User: How does a nanobody grip a site made mostly of loops, where charged side chains and exposed backbone lie beside hydrophobic groups? The target is a nicotinamidase from Myxococcota.

Target: MKIDRVFVDVDVQNDFCLETGSLYVKGSPNDLYRRLTAHAVARGIPILGSVDSHAWDAWEFGSNDVPPPEDATKPNFPDHCVKGTPGWLKVEGTLPPRFRFLPNVPEAPLASVALDELLQGKTQGVYFEKEVYSLFINPLADPFVRDLVAATETPPEFFVYGVATDYCVRAAALGLAERGYRTALIEDAVAGISPEGVARTFDELRSAGVRITRSTEILG

Starting nanobody: EVQLVESGGGLVQPGRSLTLSCAASGFTISRHVMGWYRQAPGKQRELVAAILKNKPIYIDSVRGRFTISRDNAKNSIYLQMNSLRPEDTALYYCARLNMYDGKLTDQDYWGQGTQVTVSS

The two are predicted to dock like this:
């Protein structure tokens, strides 16, 4: 396989990225996400990604009294990215023509089938459903990424973008880097929650060996 | 476009009550954190109250005197202000907020404000 670049599309969903979304991340560069998606499809760059995917009664929602697990603190998020609702959907133009969503369940054959489809060019994107910041909480993500890298002649570089810089993007980029994968962040293709959190995130990413790049270096 | 329009301010005597209203357009308030801020002359803007669905949050100085509520059918929020004091004198703003990981964050969606003046 001649895969030298992989895009990582983190939580580019209506509730985070549209001004009407219930957990809108201010300054989300939606046109840039569309351009990155189109570029990946035109150049045969596989897209990995993640989507927040909740039921109506997620313990993280402040709208209910569902207790947090064991030692967790209830974060009181607004209801967001409830599966099957408009808020859960990917931003228009940010899905490739053929794709898979992989559920957050330990069903290894689902990951194997999705990977075979991707390597054969039948799909252009695979998206891990999750309910927390890190997409690696999905038990299919680790084996999928490992097997994707093992199928390449040389280790590809993973280019991370999406929302939020200081939360899900941070978790995806650090998660890739701590696993030893070549990782870059597209700094103008992210948007974050707080200036302090964003600045701290960039410091952490640089310290972890994550390369910082810009969309102009990607799109040409 | 997202718009927030406050009303209901006025001049009142200490100990009296006022109800502020905020009509929202361009989005549906039921899915968002909404709140009231105030800015007294020469002071920084401060949070007064916020509401996530039906769960209110108040600063200590207004707890027990002010009540935030929402009416999803009218796409509006309200601030009932009882036992008003001169120190409550301020320009009151309706705002759309974010609640991210237990923290309220400003999204820079504000109305023009409505003046409340508490004076004998």
């Amino acid at each position: 396989m001649k895969i030298d670049r992989v895009f990582v599309d983190v939580d580019v969903q209506n509730d985070f990225c549209l001004e009407t979304g219930s957990l809108y991340v201010k300054g989300s560069p939606n046109d840039l996400y569309r351009r990155l998606t189109a570029h990946a499809v035109a150049r045969g760059i596989p897209i990995l990604g993640s989507v927040d995917s909740h039921a109506w009664d997620a313990w993280e929602f402040g709208s209910n009294d569902v207790p947090p697990p064991e030692d967790a603190t209830k974060p009181n998020f607004p209801d967001h990215c409830v599966k099957g609702t408009p808020g859960w959907l990917k931003v228009e133009g940010t899905l490739p023509p053929r794709f898979r969503f992989l559920p957050n369940v330990p069903e290894a054959p689902l990951a194997s089938v999705a990977l075979d489809e991707l390597l054969q060019g039948k799909t252009q994107g695979v998206y891990f459903e999750k309910e927390v910041y890190s997409l690696f909480i999905n038990p299919l993500a680790d084996p999928f990424v490992r097997d994707l890298v093992a199928a390449t002649e040389t280790p590809p570089e993973f280019f991370v973008y999406g929302v939020a810089t200081d939360y899900c993007v941070r978790a995806a980029a650090l998660g890739l880097a701590e696993r030893g994968y070549r990782t870059a962040l597209i700094e103008d293709a992210v948007a974050g929650i707080s200036p302090e959190g964003v600045a701290r995130t960039f410091d952490e990413l640089r310290s972890a060996g994550v390369r910082i790049t810009r969309s102009t270096e990607i799109l040409g | 476009e997202v718009q927030l329009v406050e009303s209901g301010g006025g001049l009142v005597q200490p100990g009296r009550s006022l109800t502020l209203s905020c009509a929202a357009s361009g989005f549906t308030i039921s899915r968002h954190v909404m709140g009231w801020y105030r800015q007294a002359p020469g002071k920084q803007r401060e949070l007064v109250a916020a509401i996530l669905k039906n769960k209110p949050i108040y600063i200590d100085s207004v707890r027990g005197r002010f009540t935030i509520s929402r009416d999803n059918a009218k796409n509006s929020i309200y601030l009932q202000m009882n036992s008003l004091r001169p120190e409550d004198t301020a320009l009151y703003y309706c705002a759309r907020l974010n609640m991210y990981d237990g923290k309220l964050t400003d999204q820079d969606y504000w109305g023009q404000g409505t003046q409340v003046t508490v004076s004998s």

Reply: It has to pair charges, satisfy hydrogen bonds and cover nonpolar surface all at once. The structures and binding outcomes here are predictions, with no measured affinities behind them. Numbering runs sequentially along each chain, and every mutation is in the binder.

User: The opening round changes Y to M at position 100, D to I at 101 and G to F at 102, all in CDR3. Y100 rests against target L23, F77, Y167 and I193, D101 only grazes the target, and G102 shares a backbone hydrogen bond with target P75. What happens?

Reply: Binding is predicted to weaken sharply, and no reliable pose emerges. Disrupting the loop's fit is a plausible cause, though no single mutation can be blamed.

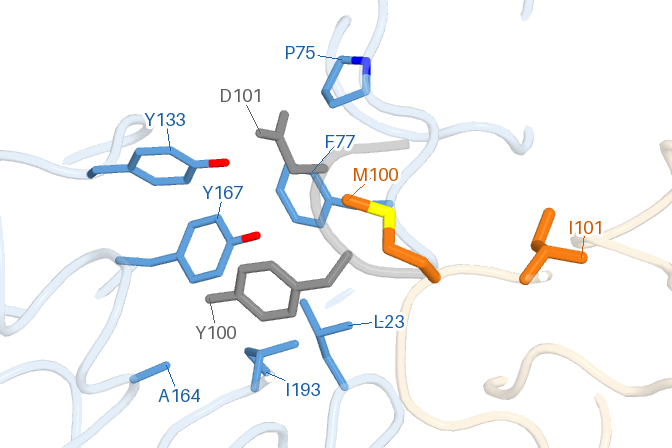
Y to M at 100 and D to I at 101 are overlaid on the earlier pose near target F77 and Y167, with old side chains gray, new ones orange and target residues blue. In every panel, a dashed line is a polar contact in that particular model; the text goes by what most predictions agree on, which may be fewer bonds.

User: What about L to R at position 52, Y to W at 100 and Y to G at 109? L52, in CDR2, touches target G62 and P78, while Y109, in CDR3, contacts target E19 and Y24.

Reply: This set is predicted to weaken binding greatly. With no dependable pose, contacts cannot explain the loss.

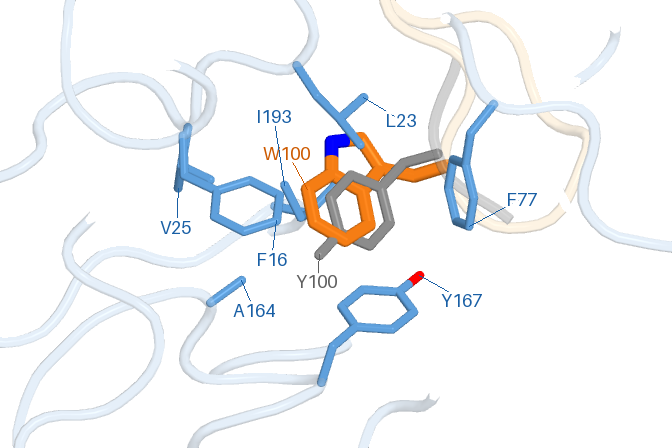
Y to W at 100 appears among target L23, F77, Y167 and I193.

User: And H to T at position 32 with D to W at 101? H32, in CDR1, lies against target G21 and S22, hydrogen bonding to the G21 backbone.

Reply: Predicted binding weakens severely, and the placement becomes uncertain. A lost hydrogen bond or the tryptophan's bulk could be responsible.

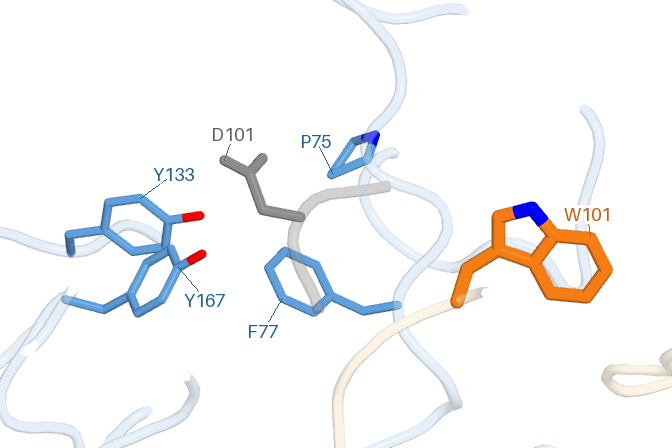
D to W at 101 is overlaid on the earlier pose near target Y133 and Y167.

User: What does G to E at position 102 do alone, at the backbone contact with target P75?

Reply: It is predicted to weaken binding drastically, leaving no credible pose. This turn may need glycine's small size or unusual backbone angles.

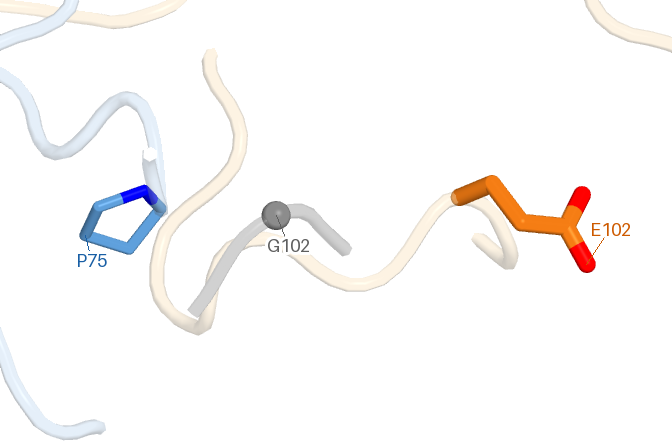
G to E at 102 is overlaid on the earlier pose beside target P75.

User: How about R to N at position 31 with H to S at 32? R31 forms a salt bridge with target D15 and hydrogen bonds to target S22.

Reply: The pair is predicted to weaken binding greatly. No pose is trustworthy, but asparagine cannot form that salt bridge, which may contribute.

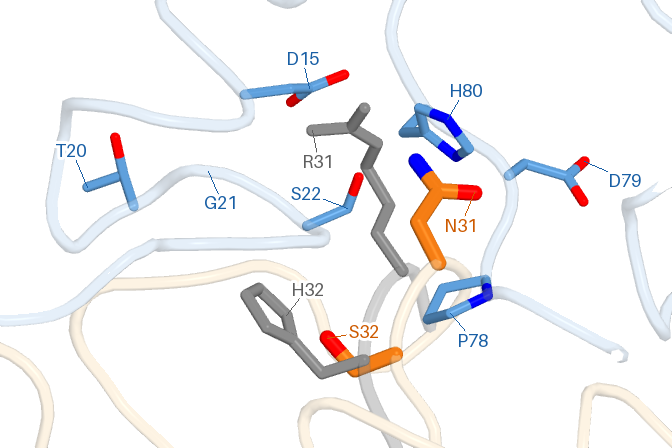
R to N at 31 and H to S at 32 appear with target D15, G21 and S22.

User: This round changes H to R at position 32, V to D at 33 and L to Y at 52. V33 just brushes target P78. How does it fare?

Reply: Modelled binding weakens steeply, with no settled placement. Added bulk and charge may crowd the target's loops.

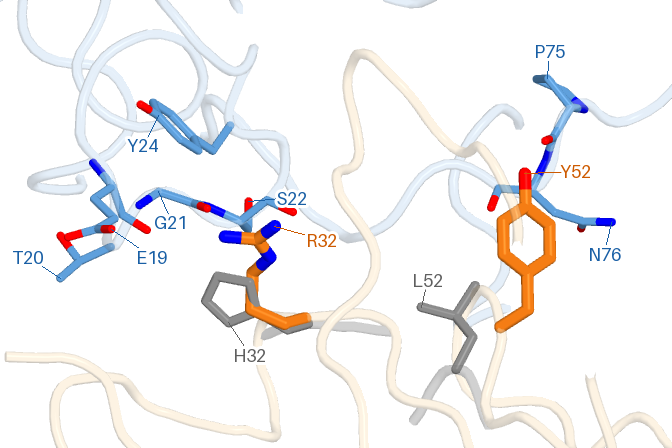
L to Y at 52 and H to R at 32 are overlaid on the earlier pose near target G21, S22 and N76.

User: What of N to L at position 98, G to I at 102 and Y to H at 109? N98 hydrogen bonds to the backbone of target Y24.

Reply: Together they are predicted to weaken binding severely, and the pose is unresolved. Losing the glycine might suffice, though leucine also lacks asparagine's hydrogen-bonding amide.

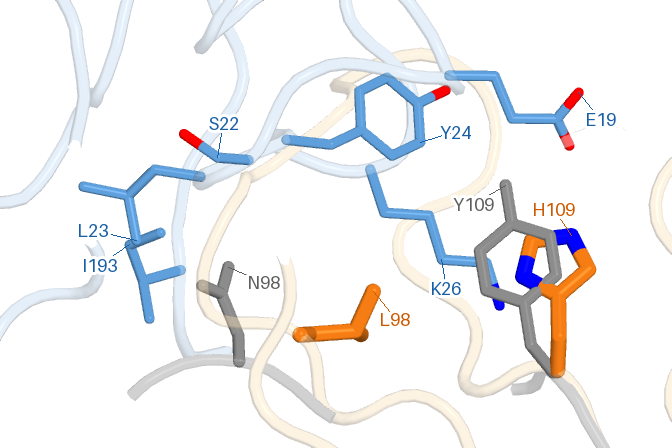
N to L at 98 and Y to H at 109 are overlaid on the earlier pose near target E19 and Y24.

User: And H to D at position 32 with G to T at 102, at the contacts with target G21 and P75?

Reply: Expected binding weakens greatly, without a convincing pose, which again fits a need for glycine. The starting nanobody remains the best design so far.

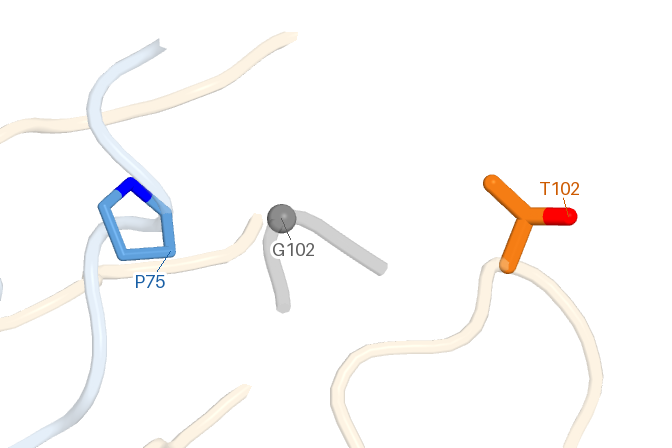
G to T at 102 is overlaid on the earlier pose beside target P75.

User: What about L to N at position 52, where leucine lies against target G62 and P78?

Reply: This is predicted to strengthen binding and is carried forward. N52 touches target G62 and S63 and hydrogen bonds to target N76 and the F77 backbone, so a small amide seems to suit this polar loop edge.

The pose also shifts. Binder M99 gains target F77 and Y167, binder Y100 trades target L23 and F77 for N76, and binder R31 loses its hydrogen bond to target S22.

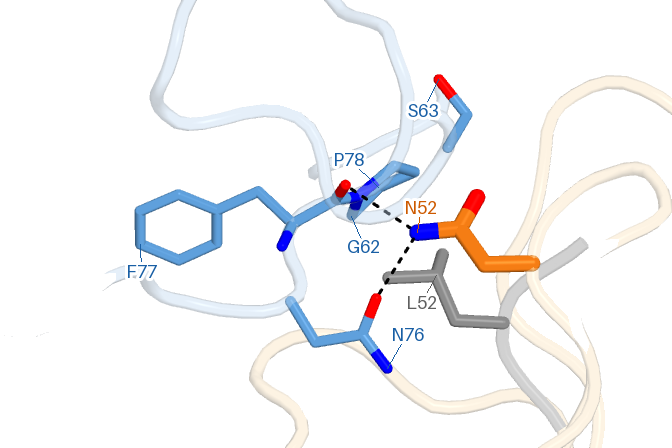
L to N at 52 appears with target G62, S63, N76 and F77.

User: On that design, what does Y to Q at position 109 do? The tyrosine hydrogen bonds to target E19 and leans on both E19 and K26.

Reply: It is predicted to weaken binding, so tyrosine stays. Q109 scarcely reaches target E19, and binder D108 loses its backbone hydrogen bond to target K26. The ring probably supplies packing that a flexible amide cannot.

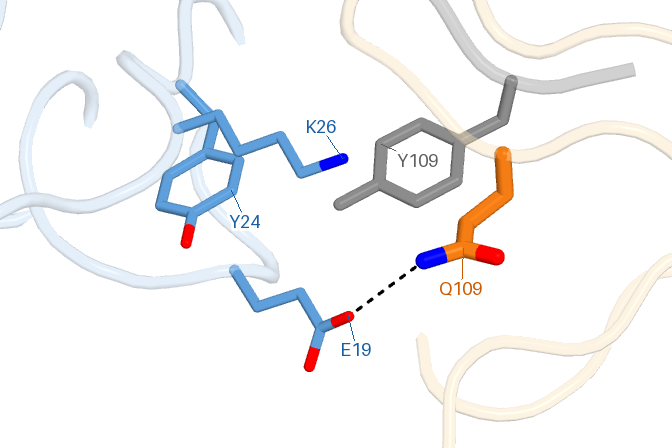
Y to Q at 109 appears with target E19, Y24 and K26.

User: How about Y to W at position 100 with D to T at 108? Y100 now rests on target N76, and the D108 backbone bonds to target K26.

Reply: Binding is predicted to strengthen, making this the best design so far. W100 nestles against target L23, F77, Y167 and I193, while T108 makes no lasting contact. Binder D101 gains a hydrogen bond to target Y167, and binder T105 meets target I193, although binder N98 and M99 lose packing.

The larger ring plausibly fills this hydrophobic patch better. However, neither mutation is isolated, and the same tryptophan fares poorly with different companions in round two.

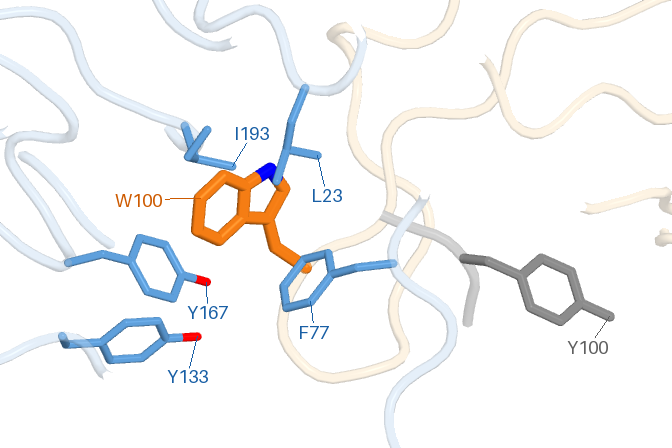
Y to W at 100 appears among target L23, F77, Y167 and I193, with the old binder overlaid on the new pose.

User: And I to V at position 29, K to G at 53 and M to V at 99? I29 has no stable contact, K53 touches target S63 and forms a salt bridge with target D79, and M99 grazes target F77.

Reply: The trio is predicted to strengthen binding, and all three are kept. V29 stays out of contact, G53 skims target S63, and V99 grazes target F77. Binder N52 now bonds to the backbone of target N76 instead of its side chain. Glycine might let CDR2 settle, but with a salt bridge lost, the contacts don't clearly explain the gain.

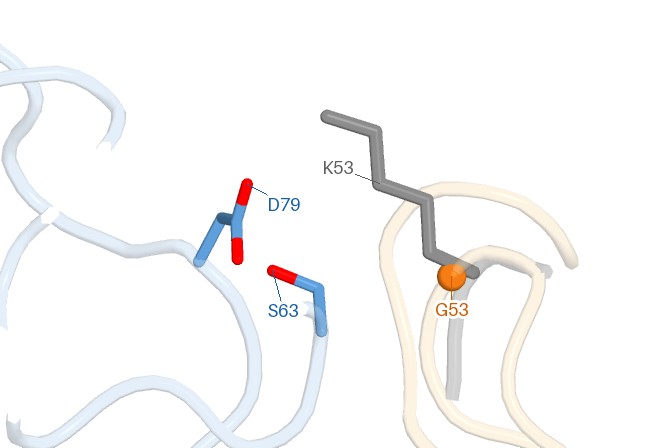
K to G at 53 appears with target S63 and D79.

User: What of N to S at position 52, R to D at 96 and T to F at 105? N52 bonds to the target backbone at N76 and F77, R96 does so at E19, and T105 touches target I193.

Reply: Predicted binding weakens sharply, with no reliable pose. Serine may be too short, aspartate may repel target E19, or phenylalanine may clash.

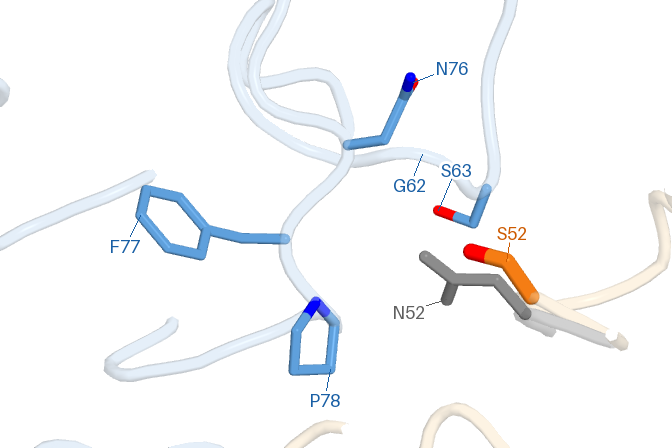
N to S at 52 is overlaid on the earlier pose near target N76 and F77.

User: And R to K at position 31, N to S at 52 and K to S at 55? R31 pairs with target D15, while K55 pairs with target D65 and touches target S63 and N64.

Reply: These are predicted to weaken binding greatly, leaving the placement unclear. The recurring serine at 52 is suspect, but both salt bridges are also at risk.

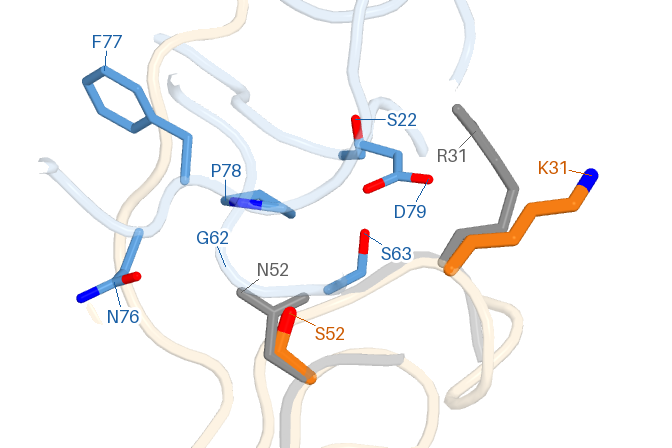
R to K at 31 and N to S at 52 are overlaid on the earlier pose near target S22, N76 and F77.

User: What about H to Q at position 32, where histidine contacts target G21 and S22?

Reply: Predicted binding is essentially unchanged, so histidine stays. Q32 keeps the hydrogen bond to the target's G21 backbone and still touches S22, suggesting that an amide can fill this role.

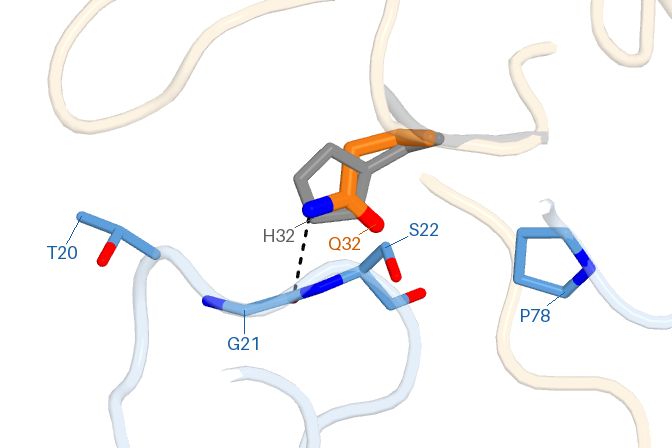
H to Q at 32 appears with target G21 and S22.

User: Which design is best overall, and what does this target want?

Reply: The round twelve design, which is predicted to bind far more strongly than the start. It carries V29, N52, G53, V99, W100 and T108.

Final nanobody: EVQLVESGGGLVQPGRSLTLSCAASGFTVSRHVMGWYRQAPGKQRELVAAINGNKPIYIDSVRGRFTISRDNAKNSIYLQMNSLRPEDTALYYCARLNVWDGKLTDQTYWGQGTQVTVSS

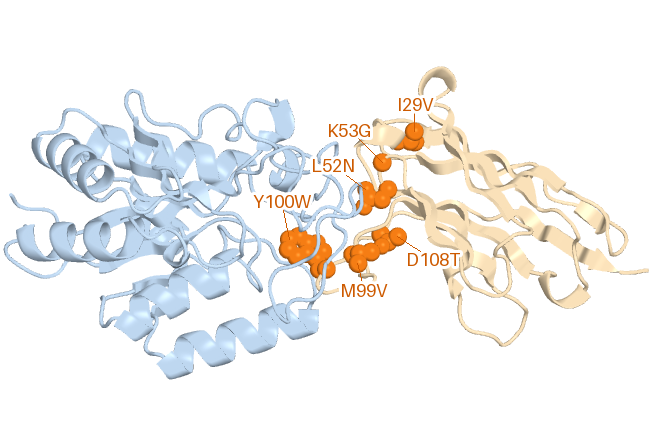
The final complex shows the target in pale blue and the binder in pale orange, with mutated side chains as orange spheres.

The predictions favor a large aromatic at binder position 100, against target L23, F77, Y167 and I193, surrounded by polar contacts. Asparagine at 52, bonding to the target's loop backbone, is the only isolated gain. Single mutations also support keeping glycine at 102 and tyrosine at 109, while 32 accepts histidine or glutamine.

The favored model keeps binder R31 and K55 opposite the target's acidic D15 and D65. Binder R96, N98 and Q107 hydrogen bond to target backbone, and binder D101 to target Y167, though none of these is tested alone.

The predictions argue against adding a side chain at 102 or removing the ring at 109 and, less specifically, against changing several polar anchors at once.